Recognition of a plant B3 domain by a helical minibinder

The target is a TF-B3 domain-containing protein from Crotalaria pallida, and the sequence used may be a single domain of it. Its site is a patch of aromatic and aliphatic side chains on β-strands, bordered by charged residues.

Target sequence: MLGHNCSIDQIVQMANETVFNLPVVDTLEIVNIANKQEYQVPAAFIQNYHNQLGVYWTIHCLDGSVFKFYYLESRGRSNWGRIMFGWKDFQASLRIADGQTVTFKYLGMSRFRVDLPAPVMEEEEEKN

Starting binder, 79 residues: MKKEVKEVLKMAKAFKDDDELKSEVKKLKKKFKKYRKLKKELKSSGDDDEDLEEDLEDLYYELVKMMKVMKAYMEDRAQ

In silico complex, binder last:
């Protein structure tokens, strides 16, 4: 009994669902600083996109991990806003260094991708 | 407004190990204290200071938004 052929439509559909194939609208850079509790979003970025930016931001990483930021905007006049929650878990999971600039590629609709690789697992307590 | 702030502060007690939430609780308390001070100041001026009135409206709006986001965050964490 001959099997069903895998169609070109199925192959195209599988490729189209990857976040890393979406066009990049713009970039956003944020510097990670140890002990910093507040991460302001650059005013120019907010000015361009505030109508698209909601409370929940979705951050997609190379390994398929997804993080959520909680964003606070200023009232209607905005050229400022800040990440209220989510940076700490993101920073810890990706082992982002003090002073490291993180580039977020904006995909529209409060979606971003980060092209940082998953952190290399450190050797256990064995000194080499 | 005082009632809503007290509710948020009460909810936050369940998340003692959350440094990001602690930071936002501290900011909320500071902004609410500033709001009360400016509101009293506006009443003393007889509501005749347009710049102060605008500052109060911005602060009120920000406080409401902060509390809304903080509640959403805490509800998500509780799941």

All structures and binding outcomes here are computed rather than measured. The binder's second helix lies against target Met84, Phe85 and Lys88, while its third runs from target Arg77 across Leu72 to Tyr70. Each candidate is made from the working design, the best so far, and compared with it.

The first candidate combines E20D, E62I, M66F and Y73R. Binder Glu20 hydrogen-bonds to the target backbone from Gly86 to Lys88, Glu62 touches target Trp80, Met66 meets Leu72, and Tyr73 rests against Tyr70 and Phase85. A far weaker binder is expected. No reliable pose emerges, though replacing an aromatic contact with a charge may contribute.

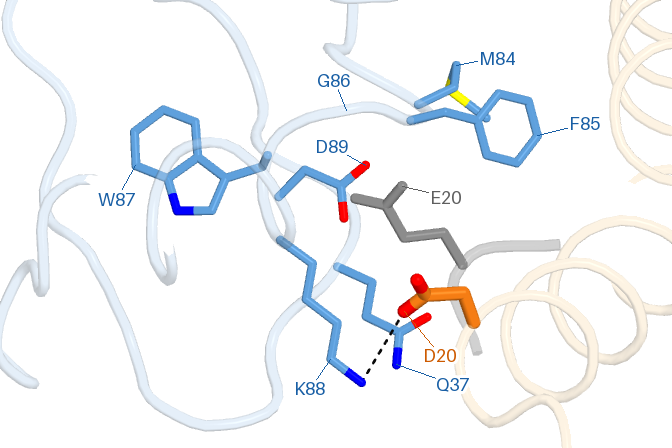
E20D near target Phe85 and Lys88, with the old side chain gray, the new one orange and target residues blue. Only one of the repeated predictions is pictured each time, with dashes for its possible hydrogen bonds; some don't hold up in repeat predictions, and the text doesn't count them.

Next come E20M, L21I, Y61D and V69W. Binder Glu20 and Leu21 touch target Phe85, Tyr61 meets Ser74 and Arg75, and Val69 nestles among Val55, Tyr70, Met84 and Phase85. This too is expected to be a far weaker binder. Its placement is uncertain; tryptophan may be too large for the valine's space.

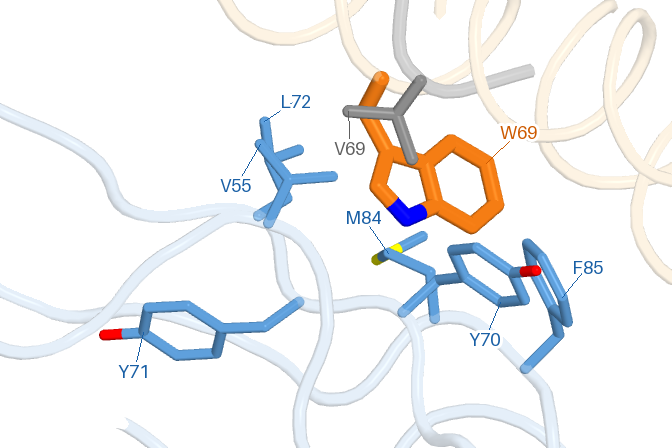
V69W among target Val55, Tyr70, Met84 and Phase85.

E20D and D58N shorten binder Glu20 and neutralize Asp58, which pairs with target Arg75 and Arg77. Predicted binding is about the same. Asp20 loses the backbone hydrogen bonds and Asn58 touches target Gly76, but binder Asp55 picks up Arg77, perhaps compensating.

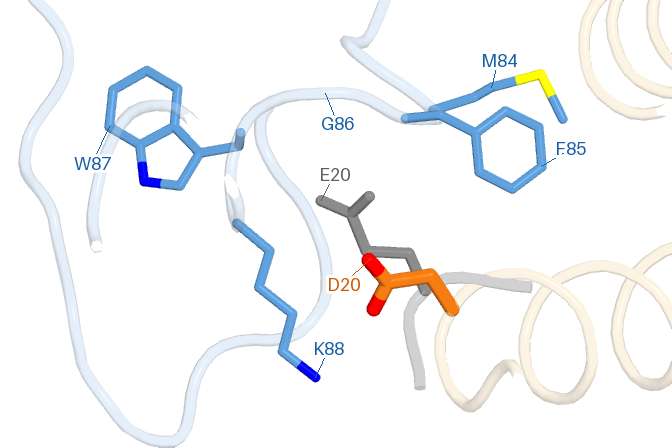
E20D beside target Phe85 through Lys88.

A72I and E75R lie late in the third helix, where binder Ala72 grazes target Tyr56 and Tyr70 and Glu75 has no consistent partner. The candidate is expected to be a stronger binder and becomes the working design. Ile72 settles against target Tyr56, while binder Arg75 remains unpaired. Added hydrophobic contact is the likelier cause, although neither substitution is tested alone.

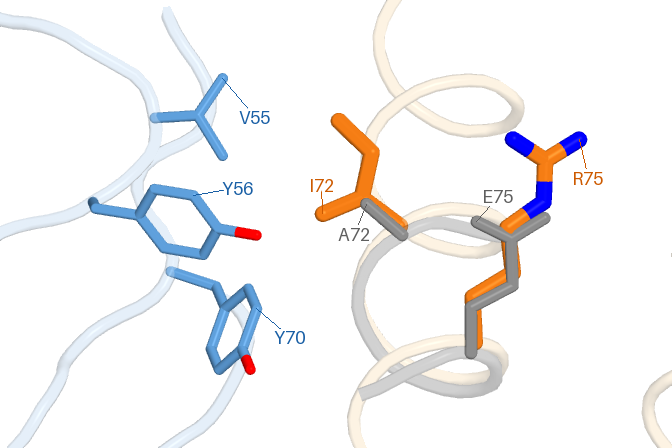
A72I and E75R near target Val55, Tyr56 and Tyr70.

E20W, S23H, D58P and Y73A alter binder Glu20 and Tyr73, both on target Phase85, along with Ser23 on Gln37 and Asp58 near Arg77. The expectation is a much weaker binder. No dependable pose results, but proline may disrupt the helix, and alanine removes an aromatic surface.

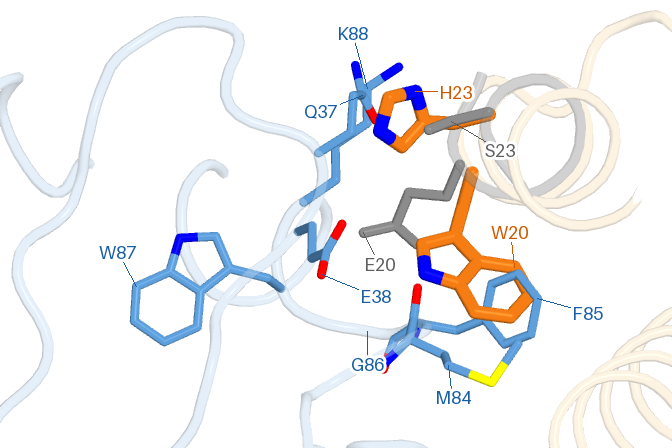
E20W and S23H, laid onto the earlier design's pose, near target Gln37 and Phase85.

With E62Y and K68R, the changes fall on binder Glu62, now just brushing target Trp80, and binder Lys68, which lacks a partner. An equally strong binder, roughly, is expected. Tyr62 contacts target Leu72 and Trp80 and hydrogen-bonds to Arg82, a gain possibly offset as binder Val69 leaves Tyr70.

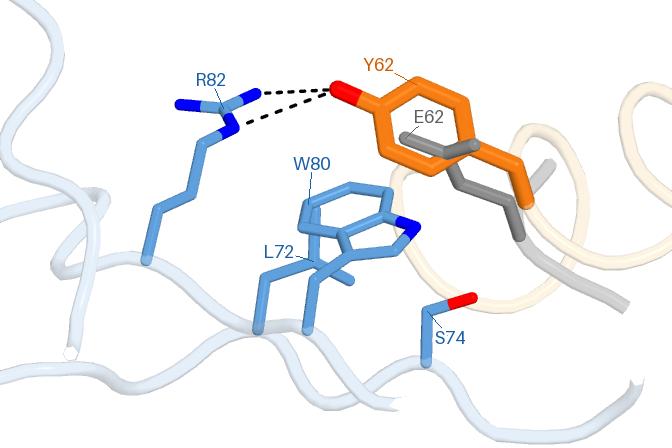
E62Y with target Leu72, Trp80 and Arg82.

E24Q and E54D replace binder glutamates paired with target Arg82 and Arg77, respectively. Expected binding hardly moves. Asp54 keeps its salt bridge, and Gln24 hydrogen-bonds to target Glu38 and the Met84 backbone, suggesting that a neutral amide can stand in for the charge.

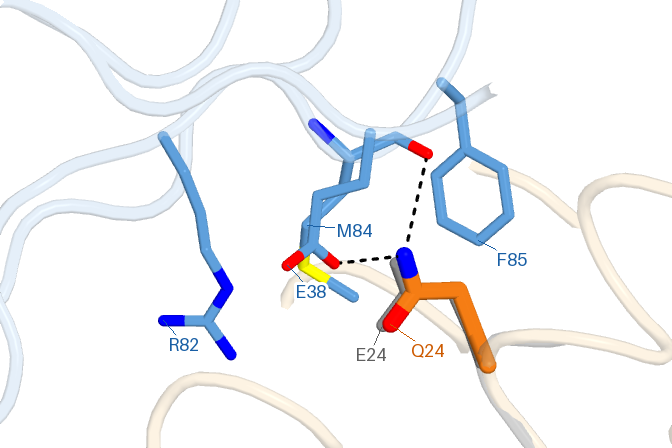
E24Q with target Glu38, Arg82 and Met84.

Another candidate joins E20D, at the backbone-binding glutamate, to K27M, at a binder lysine paired with target Glu38 but close to the like-charged Arg82. It is expected to be neither stronger nor weaker. Asp20 still touches target Phase85 and Lys88, and Met27 leans on Arg82. Relief of repulsion may balance the lost polar bonds.

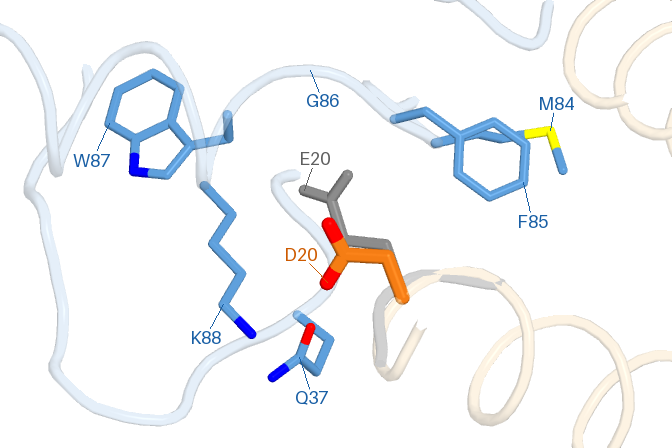
E20D near target Gln37, Phase85 and Lys88.

E20K, D58G, E62D and M66D change binder residues lying by target Lys88, Arg77, Trp80 and Leu72, respectively. The result is expected to be a far weaker binder. Asp62 hydrogen-bonds to target Ser74 and Asp66 pairs with Arg82, but Lys20 brings positive charge near that arginine. Repulsion, a helix-loosening glycine and loss of the nonpolar methionine could all contribute.

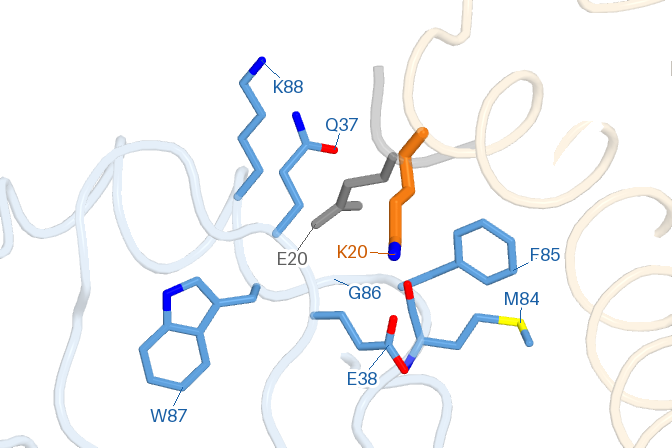
E20K near target Gln37, Met84 and Phase85.

L21M and D76P affect binder Leu21, on target Phe85, and Asp76, which hydrogen-bonds to target Tyr56 and Tyr70 and pairs with target Lys68. A weaker binder is predicted. Met21 preserves its contact whereas Pro76 holds none, pointing to the lost aspartate or a distorted helix.

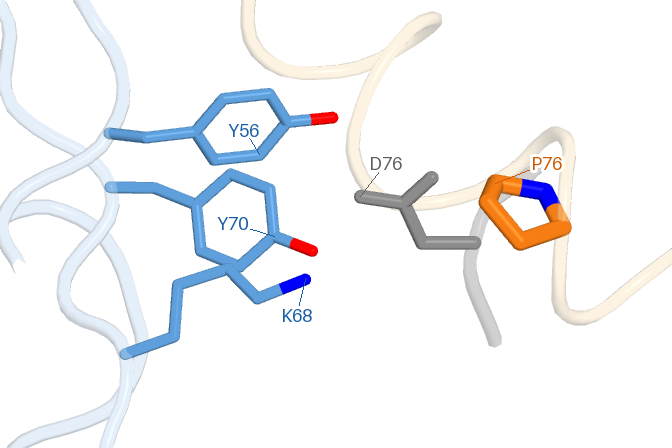
D76P beside target Tyr56, Lys68 and Tyr70.

E24N, E54Q, Y61N and K65N put amides in place of binder residues that pair with target Arg82, Arg77 and Glu73 or, for Tyr61, rest on target Arg75. The candidate is expected to be a comparable binder. Asn24 hydrogen-bonds to target Arg82 and the Met84 backbone while the others largely disengage, so those peripheral contacts seem dispensable.

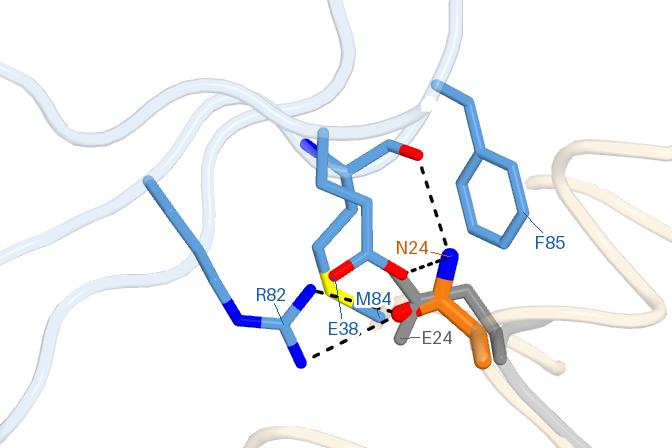
E24N with target Arg82, Met84 and Phe85.

D19Q and D51Q neutralize binder Asp19, paired with target Lys88, and the unengaged Asp51. Little change in binding is expected. Gln19 only skims target Gln37 and Lys88, and Gln51 stays free, implying that this salt bridge adds little.

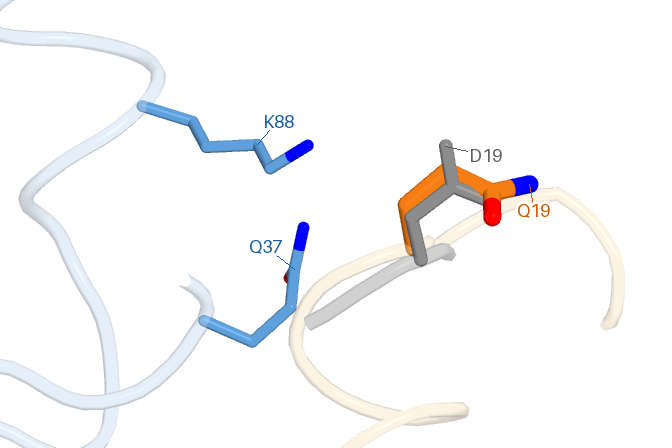
D19Q near target Gln37 and Lys88.

D58E and D76N alter binder Asp58, grazing target Gly76 and Arg77, and Asp76, bonded to target Tyr56, Tyr70 and Lys68. This candidate is expected to be a weaker binder. Glu58 gains a salt bridge to target Arg77, and Asn76 keeps the tyrosines but loses the lysine. The charge at position 76 probably matters, though Glu58 may share responsibility.

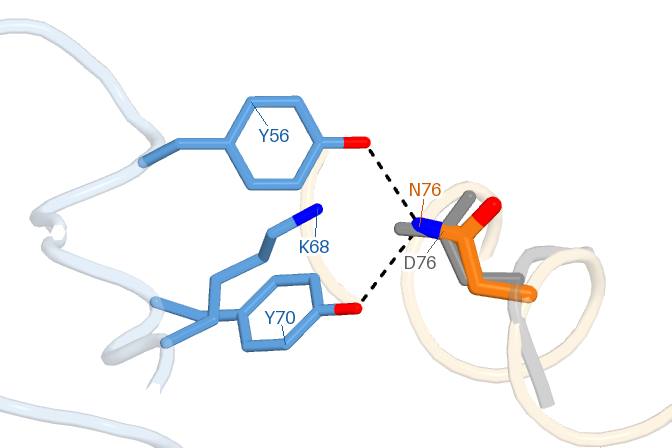
D76N beside target Tyr56, Lys68 and Tyr70.

E24N, K27T, K65N and K68R come together next. Binder Glu24, Lys27 and Lys65 pair with target Arg82, Glu38 and Glu73, while binder Lys68 is free. Expected to be a stronger binder, this becomes the working design. Asn24 and Thr27 hydrogen-bond to target Glu38, the former through a backbone contact; Asn65 bonds to the backbone of target Glu73, and Arg68 pairs with its side chain. All but K27T have appeared earlier without benefit, so the gain may come from threonine or from the combination.

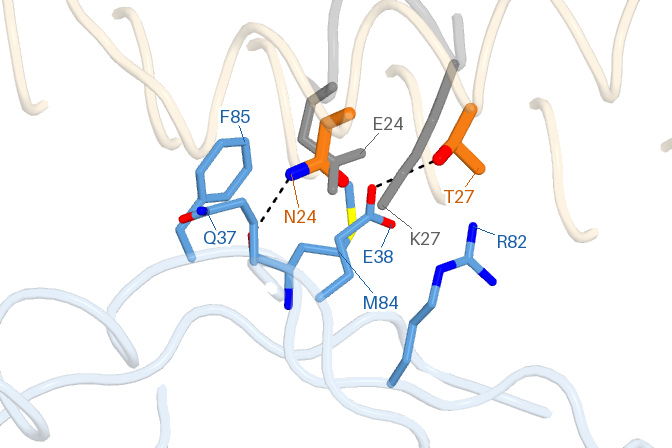
E24N and K27T with target Glu38, Arg82 and Met84.

E20I, L21Y, Y61G and M66E replace binder Glu20 and Leu21 on target Phe85, Tyr61 on target Arg75 and Trp80, and Met66 on Leu72. The prediction is a much weaker binder. Ile20 retains only Phe85, and Tyr21 and Gly61 make no lasting contact. These losses apparently outweigh a new salt bridge from Glu66 to target Arg82.

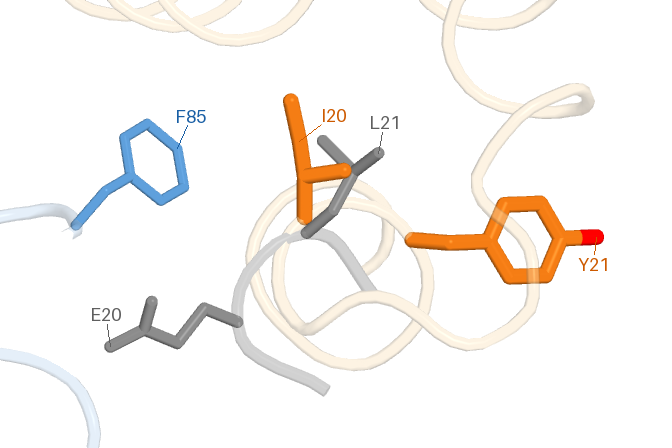
E20I and L21Y by target Phe85, with the old binder laid onto the new pose.

N24D, D58E, E62Y and R75H change binder Asn24 on target Glu38, Asp58 and Glu62 on Trp80, and binder Arg75, now hydrogen-bonded to target Tyr56. This is expected to be a far weaker binder. Glu58 shifts to target Arg77, Tyr62 keeps Trp80, and His75 disengages. Asp24 sits near the like-charged target Glu38, a plausible penalty, although glutamate occupies that position in earlier designs.

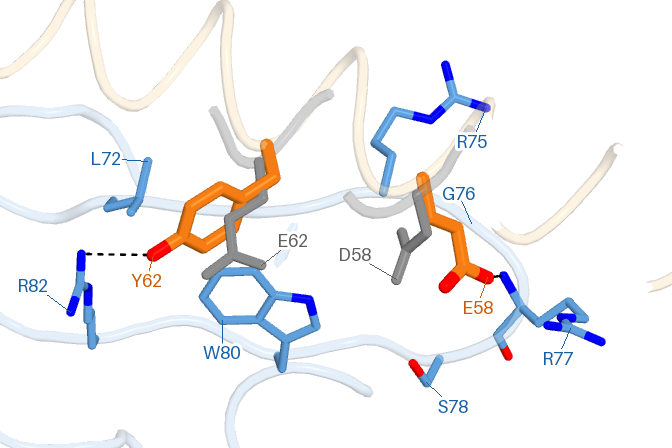
D58E and E62Y near target Arg77, Trp80 and Arg82.

The best design overall carries E24N, K27T, K65N, K68R, A72I and E75R, and is expected to be a far stronger binder than the start, with a confidently modelled interface.

Final sequence: MKKEVKEVLKMAKAFKDDDELKSNVKTLKKKFKKYRKLKKELKSSGDDDEDLEEDLEDLYYELVNMMRVMKIYMRDRAQ

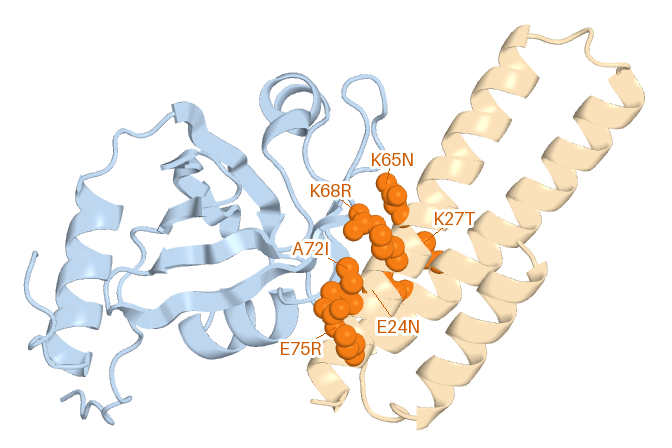
The final complex, with the target pale blue, the binder pale orange and side chains that differ from the start as orange spheres.

The predictions favor a nonpolar center, with binder Leu21, Met66, Val69, Met70 and Tyr73 covering target Tyr70, Leu72, Met84 and Phase85, and Ile72 extending that cover to Tyr56. Around it, they favor binder Asp76 facing target Lys68, an acid of either length at position 20, small neutral polar residues at 24 and 27 facing target Glu38, and Asn65 with Arg68 at target Glu73. Binder charges at 19 and 54 appear optional.

They disfavor removing the charge at binder position 76, nonpolar or basic residues at 20, acids at 66, great bulk at 69, loss of the ring at 73, and proline or glycine in the third helix. Each of these cautions is inferred from candidates carrying more than one substitution.